# Substitutions in an antibody Fv against a DUF1707 domain-containing protein

Target, a DUF1707 domain-containing protein: MNDDFENQTGPKGRARILERLDKMVTLGRVTETEAARLRAAADMDQFDDAVRSIRVRHAGARLDAAVEGGQMTQEEADAYLERLGKGEHPRSLRTHLSKLHPRSHT

Starting Fv, with heavy (HC) and light (LC) chains each numbered sequentially: VH: EVQLLESGGGLVQPGGSLRLSCAASGFTISTYFVSWVRQAPGKGLEWVSAIERYLKVTYYADSVKGRFTISRDNSKNTLYLQMNSLRAEDTAVYYCAKDISYSGKGIFWGQGTLVTVSS VL: DIVMTQSPDSLAVSLGERATINCKSSQSLFSGDYGKNALAWYQQKPGQPPKLLIYWASKRASGVPDRFSGSGSGTDFTLTISSLQAEDVAVYYCQQYFDPPYTFGQGTKVEIK

Predicted structure:
């Protein structure tokens, strides 16, 4: 599942996200409340916080699957989400997770 | 062991203020979406407020917007609900709840604290 | 706000018989991120906090007896108690956790006939 917000930084990135926002809501990728918060953001800091909240929710779905499938522990998933919620870049976190939990197969 | 312990309830006059506390143990409160839910005597459950995990993003029911403020002190592992301009209809048992995790694990409610708003 | 409507408001069922509670939401609860409906069912007995029974519309929480099951999708959901026991006398609530505020249904009181 791709990160809907990848490489969308600064005022140009905000404009691109806002342009696609109605479609993201229709697809169930963003909720009505999340969309309203993105549109209402007074500055880039509020906008970036709103985006980060959505990224934490999206990552949670992937991490639930990984924990249920035995690819990681709940504690590891919680640590990932904490770092993401503090603003750590998703690419950096994906590299870290791959290192800790090589894909298993049987 | 996971525990949530609410406190700060009591009798207060209309127009008054109270601050509710919810002390978490056995887990880190900032890693979960945590909520206040209330129940008036003989009535159903009403979701009141929540704060996003890791973030200071807050949510409120329309019935309390502008009067109640949710906050979290990570150093004390405690959730708060500051209630101002209290009304008789705010009379309820107030629960804090650790919201459903993405795997369904860790759903937990505290025992509740009673707030009575009466002359 | 997503409005949650339960029916019936109260229900009397003989021991060992089937109890059925319906919950309707004012909009779809289907989460594209999870591929699941963000709907929970709770049981509340007098003097106790609510207890989670079902999450994601159909998944039983840990320790919940097999007689409890959830079904439905989109806007229409059902909690079924296949063989009512005396300890199942309680009020049952549905809750959506799709979009804040995370609203509850008004509750359904289940009694022994």

Nothing was measured in the laboratory; all structures and effects on binding were computed predictions.

## Step 1. LC Asp33Arg

LC Asp33, in CDR-L1, formed salt bridges with target Arg29 and Arg57 and lay against target His58, to which it hydrogen-bonded. Substituting arginine was predicted to disfavor binding, so the starting design remained the current lead. The new side chain could not be placed reliably, and its positive charge was probably repelled by the target arginines.

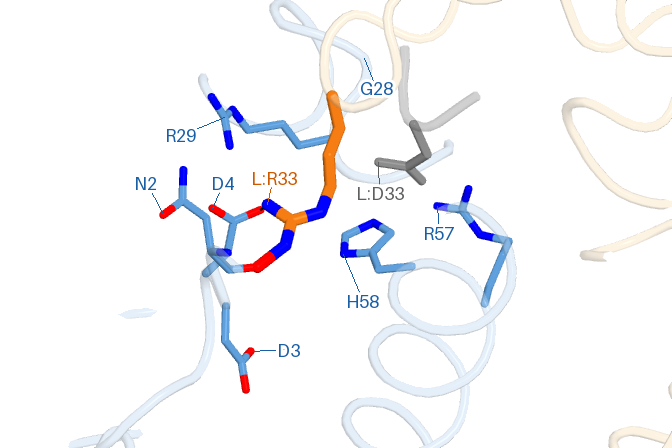
LC Asp33Arg, with the old side chain in gray, the new one in orange, and target residues including Arg29, Arg57 and His58 in blue. Throughout, dashed lines are the polar contacts of just the one model drawn; some don't hold up in repeat predictions, and the text doesn't count them.

## Step 2. LC Pro100Ser

LC Pro100, in CDR-L3, hydrogen-bonded through its backbone to target Thr33. Following substitution with serine, the binder was expected to bind about as tightly as the current lead, which stayed in place. The bond persisted, presumably because it did not require the proline ring.

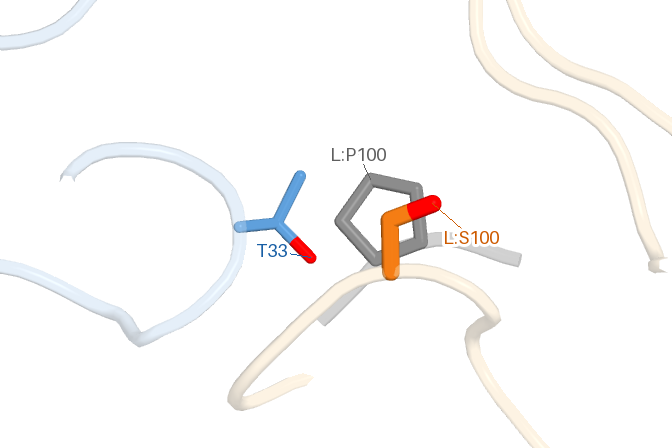
LC Pro100Ser beside target Thr33.

## Step 3. HC Ser103Asn

HC Ser103, in CDR-H3, only grazed target Asp64 and Gln74. The bottom line on asparagine here was essentially unchanged predicted binding, and it was not kept. Its backbone hydrogen-bonded to target Asp64, but a bond that replaces one with water often gains little.

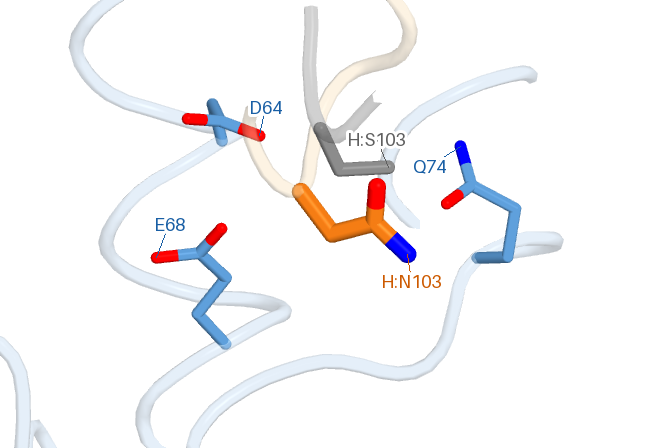
HC Ser103Asn with target Asp64, Glu68 and Gln74.

## Step 4. HC Leu55Val

HC Leu55, in CDR-H2, rested against Arg52 and Ser53 on a target helix. The valine variant's modelled binding was stronger than that of the current lead, and it became the new lead.

Valine kept both contacts and added target Gly85, while nearby HC Val57 gained contact with target Ser53. LC Asp33 lost its hold on target His58. The shorter side chain may have let CDR-H2 settle closer to the helices.

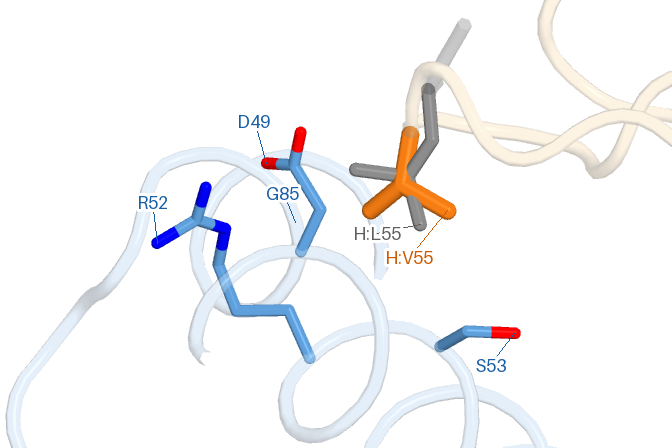
HC Leu55Val among target Asp49, Arg52, Ser53 and Gly85.

## Step 5. LC Pro100Tyr

LC Pro100, with its backbone bond to target Thr33, was changed to tyrosine. The substitution was predicted to work against binding and was dropped. The bond survived and HC Arg53 gained contact with target Val56, so the contacts did not explain the decline. The aromatic ring may have suited this loop position poorly.

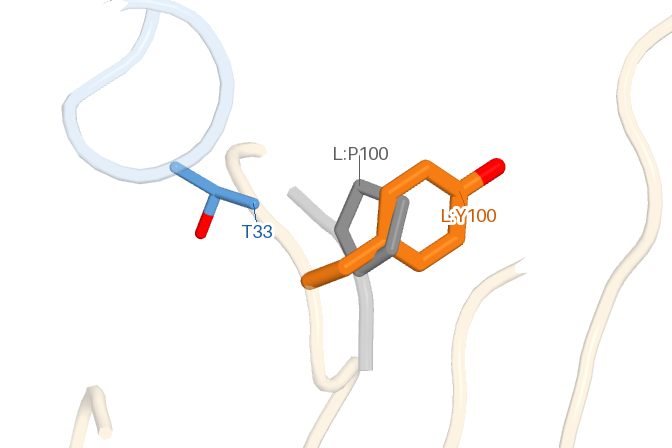
LC Pro100Tyr beside target Thr33.

## Step 6. LC Gly32Val + LC Pro100Ala

LC Gly32, in CDR-L1, had no lasting contact with the target, while LC Pro100 made its backbone bond to target Thr33. With valine and alanine in their respective places, the binder was expected to bind more tightly, and both were carried forward.

LC Val32 lay against target Gly28, and LC Ala100 kept the backbone bond. HC Glu52 lost a hydrogen bond to target Ser53, and HC Tyr59 lost contact with target Arg37. Valine may have covered backbone left exposed by the target glycine, but neither substitution could be credited separately.

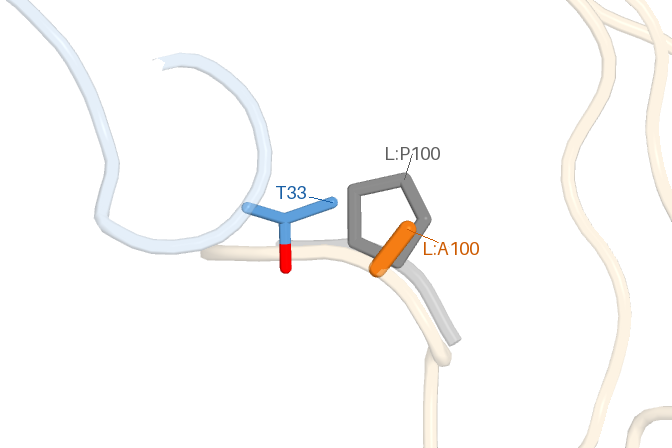
LC Pro100Ala beside target Thr33.

## Step 7. HC Ser103Arg + LC Phe98Tyr

HC Ser103 brushed target Asp64, and LC Phe98, in CDR-L3, brushed target Thr31. Overall, predicted binding was unaffected by the pair, and the current lead stood. HC Arg103 formed a salt bridge with target Asp78, and LC Tyr98 settled against target Thr31. The cost of stripping water from these polar groups may have offset the new contacts.

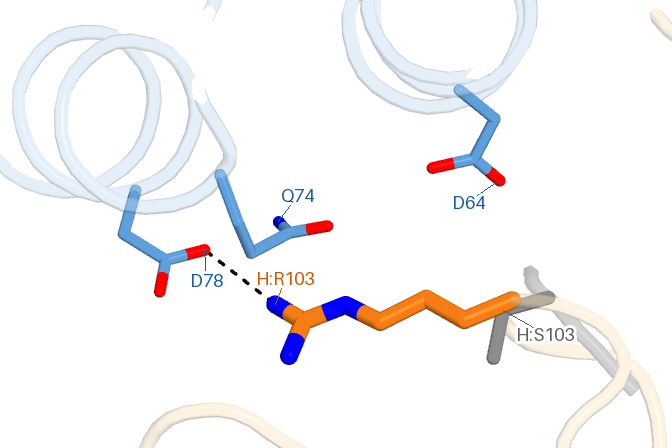
HC Ser103Arg with target Asp64, Gln74 and Asp78.

## Step 8. HC Ser103Arg + HC Ile107Thr

HC Ser103 lightly touched target Asp64, whereas HC Ile107, also in CDR-H3, had no consistent target partner. This variant's computed binding was on par with the current lead's, and it was set aside. The arginine met target Gln74 and paired with target Asp78, to no evident benefit. The threonine remained uninvolved.

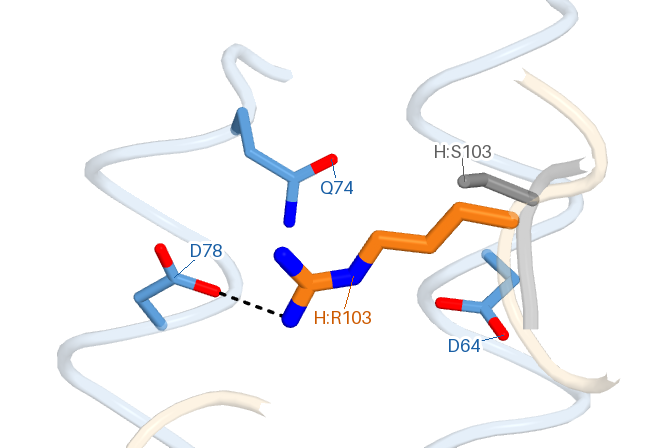
HC Ser103Arg near target Asp64, Gln74 and Asp78.

## Step 9. HC Val34Met

HC Val34, in CDR-H1, did not stably engage the target. Methionine there had a neutral influence on predicted binding and was not adopted. It found no partner either, suggesting that the position lay outside the interface.

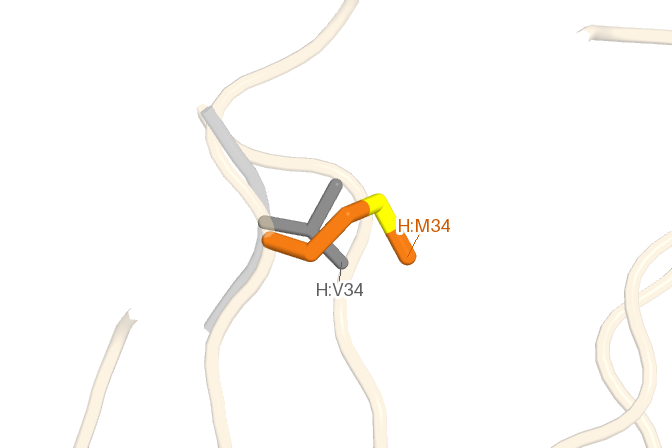
HC Val34Met, with no target residue near enough to be drawn.

## Step 10. HC Thr31Asn + LC Ala100Glu

HC Thr31, in CDR-H1, made no persistent target contact, and the LC Ala100 backbone bonded to target Thr33. Following both substitutions, the binder was expected to bind less tightly, so neither was kept.

HC Asn31 grazed target Asp78, LC Glu100 retained the backbone bond, and HC Tyr59 regained contact with target Arg37. None of this accounted for the loss. A larger, charged residue at LC position 100 was a plausible cause, though it was not tested alone.

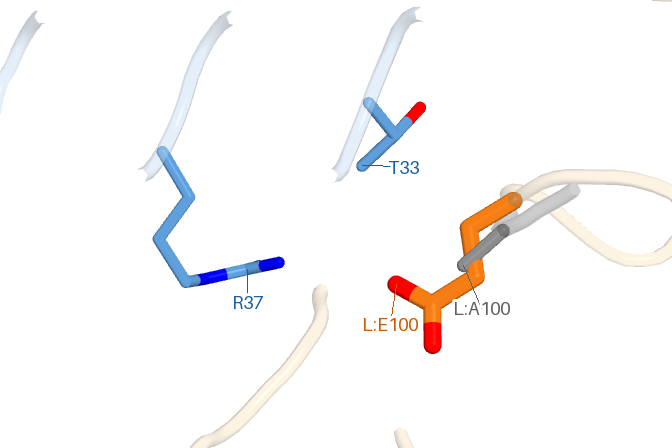
LC Ala100Glu with target Thr33 and Arg37.

## Step 11. HC Val55Ile + HC Tyr102Phe

HC Val55 nestled against target Arg52, Ser53 and Gly85, while HC Tyr102, in CDR-H3, skimmed target Arg57 and Asp64. The net result of the pair was poorer predicted binding, and the current lead was retained.

HC Ile55 lost target Gly85, and HC Phe102 leaned on target Arg57. HC Glu52 recovered its hydrogen bond to target Ser53, while LC Tyr34 lost one to target Asp64. Isoleucine's extra carbon may have spoiled a close fit, but the missing tyrosine hydroxyl could also have mattered.

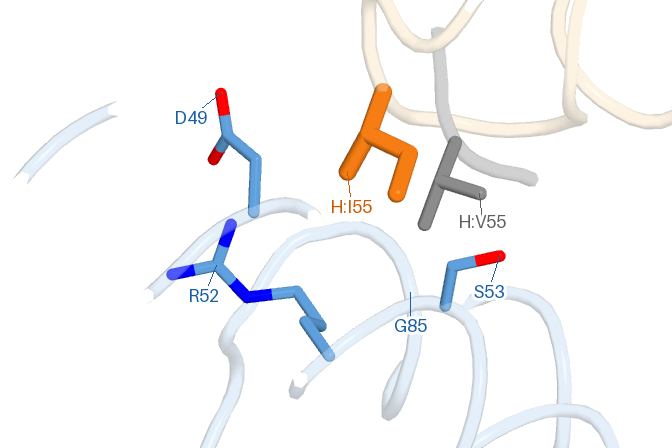
HC Val55Ile among target Asp49, Arg52, Ser53 and Gly85.

## Step 12. HC Ser103Arg

HC Ser103, in faint contact with target Asp64, was now changed to arginine alone. The variant's modelled binding was comparable to the current lead's, so serine stayed. Arginine again touched target Gln74 and formed a salt bridge with target Asp78. Immobilizing and partly dehydrating a long side chain probably cost about what the bridge returned.

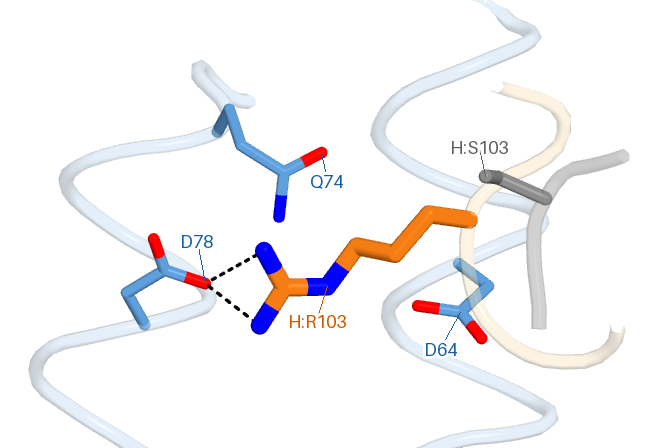
HC Ser103Arg alongside target Asp64, Gln74 and Asp78.

## Step 13. HC Val55Phe + HC Val57Thr

HC Val55 contacted target Arg52, Ser53 and Gly85, and HC Val57 contacted target Arg37, Asp49 and Ser53. Together, these CDR-H2 substitutions were predicted to disfavor binding strongly, and they were discarded.

HC Phe55 lost target Gly85. HC Thr57 stayed against target Arg37 and hydrogen-bonded to it, but lost target Asp49 and Ser53, while HC Glu52 regained its bond to target Ser53. Bulk at one position, polarity at the other, or both probably disrupted packing that hydrogen bonds could not replace.

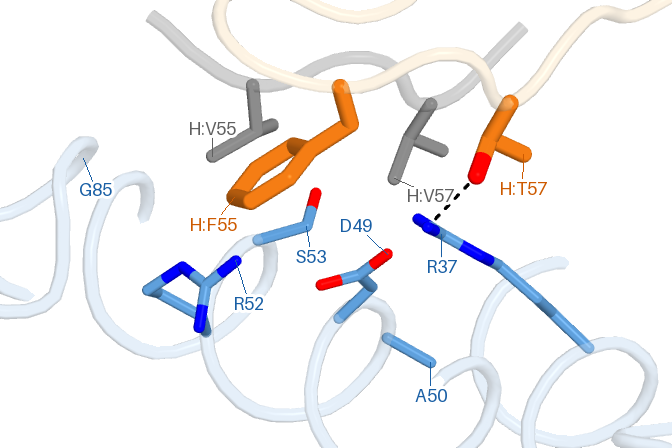
HC Val55Phe + HC Val57Thr with target Arg37, Asp49, Arg52, Ser53 and Gly85.

## Step 14. LC Ala100Leu

LC Ala100, linked by its backbone to target Thr33, became leucine. After this substitution, the binder was expected to bind far less tightly, and alanine was retained.

The backbone bond held. HC Glu52 packed against and hydrogen-bonded to target Ser53, and HC Tyr102 reached target Ala65, but LC Tyr34 lost its bond to target Asp64. Such scattered changes suggested that accommodating leucine shifted the Fv on the target. This agreed with tyrosine and glutamate here, although size alone did not explain the severity.

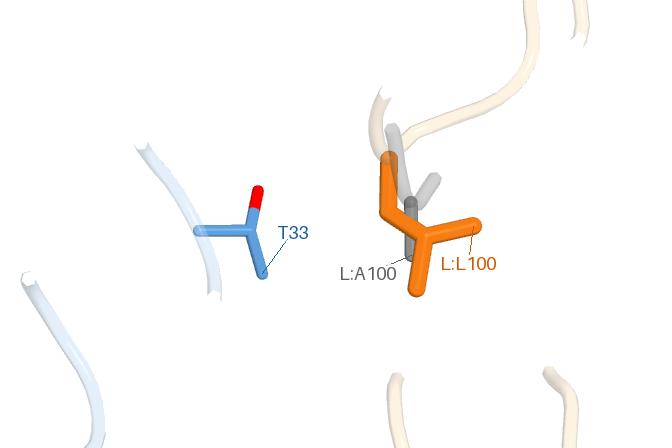
LC Ala100Leu beside target Thr33.

## Step 15. LC Phe98Tyr

LC Phe98 made only glancing contact with target Thr31. The bottom line on tyrosine alone was no real change in predicted binding, and the current lead stood. It merely brushed target Gly28 and Thr31, so the added hydroxyl apparently found no useful partner.

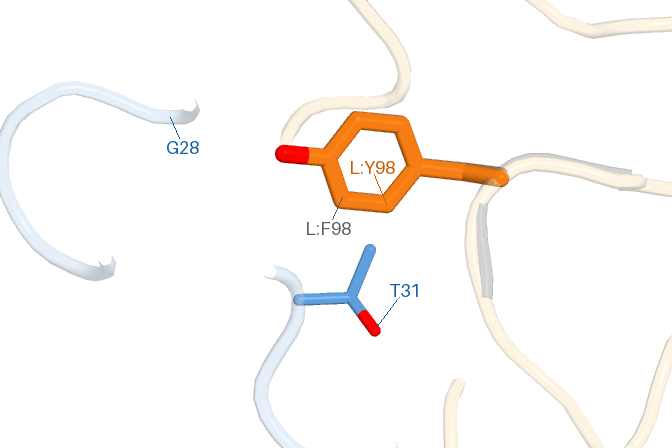
LC Phe98Tyr with target Gly28 and Thr31.

## Step 16. LC Asp33Phe

LC Asp33 still formed salt bridges with target Arg29 and Arg57. The phenylalanine variant's computed binding was level with the current lead's, and aspartate stayed. The ring lay against target Met1, Arg29 and His58, and this packing may have compensated for the lost bridges. A negative charge thus seemed dispensable, even though arginine had been unfavorable.

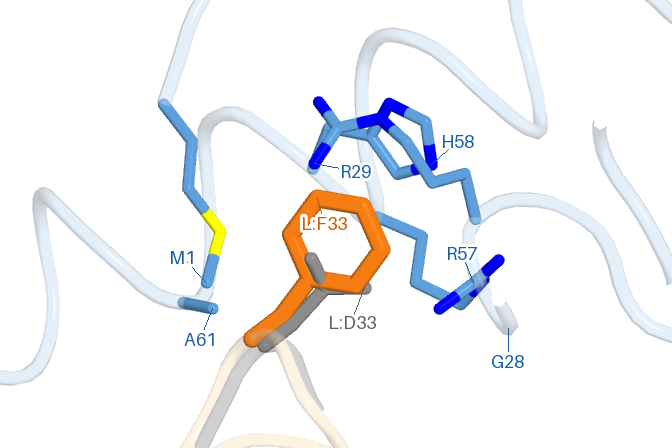
LC Asp33Phe among target Met1, Arg29, Arg57 and His58.

## Step 17. HC Tyr102Met + LC Asp33Thr

HC Tyr102 skimmed target Arg57 and Asp64, and LC Asp33 paired with target Arg29 and Arg57. The substitutions together had a neutral influence on predicted binding and were not adopted.

HC Met102 rested on target Arg57, while LC Thr33 hydrogen-bonded to that arginine and touched target His58. HC Glu52 regained its bond to target Ser53, and LC Tyr34 lost its bond to target Asp64. Gains and losses appeared to cancel.

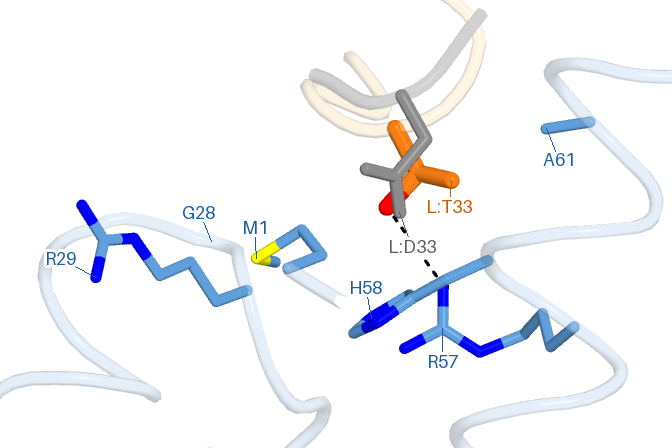
LC Asp33Thr among target Arg29, Arg57 and His58.

## The resulting design

The best design carried HC Leu55Val + LC Gly32Val + LC Pro100Ala, from steps 4 and 6. Its predicted binding was far better than the starting design's, and its interface was modelled with confidence.

Final sequence: VH: EVQLLESGGGLVQPGGSLRLSCAASGFTISTYFVSWVRQAPGKGLEWVSAIERYVKVTYYADSVKGRFTISRDNSKNTLYLQMNSLRAEDTAVYYCAKDISYSGKGIFWGQGTLVTVSS VL: DIVMTQSPDSLAVSLGERATINCKSSQSLFSVDYGKNALAWYQQKPGQPPKLLIYWASKRASGVPDRFSGSGSGTDFTLTISSLQAEDVAVYYCQQYFDAPYTFGQGTKVEIK

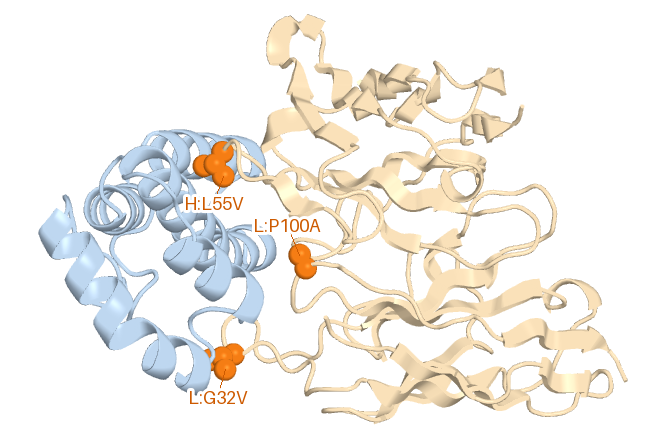
The whole final complex, with the target in pale blue, the binder in pale orange, and the side chains that differ from the start as orange spheres.

## What the predictions favored

CDR-H2 carried the heavy-chain side of the interface. The predictions favored a compact, nonpolar valine at HC position 55, against target Arg52, Ser53 and Gly85. Around it, HC Tyr54 engaged target Asp78, Leu81 and Glu82, and HC Val57 covered target Arg37, Asp49 and Ser53. The HC Thr58 backbone bonded to target Arg37, and HC Tyr59 rested on target Thr33.

On the light chain, LC Asp99 hydrogen-bonded along target Thr31 to Thr33, and LC Tyr34 to target Asp64, though neither was varied. LC position 100 bonded through its backbone and was best kept small, with alanine favored in combination with LC Val32 against target Gly28. LC position 33 accepted aspartate, phenylalanine or, in a paired substitution, threonine.

The predictions argued against a positive charge at LC position 33, larger side chains at LC position 100, and probably anything bigger than valine at HC position 55, although isoleucine and phenylalanine were tried there only in pairs. Extra polar contacts from HC position 103 brought no predicted gain. Overall, the predictions favored small side chains that fitted closely over added hydrogen bonds and salt bridges.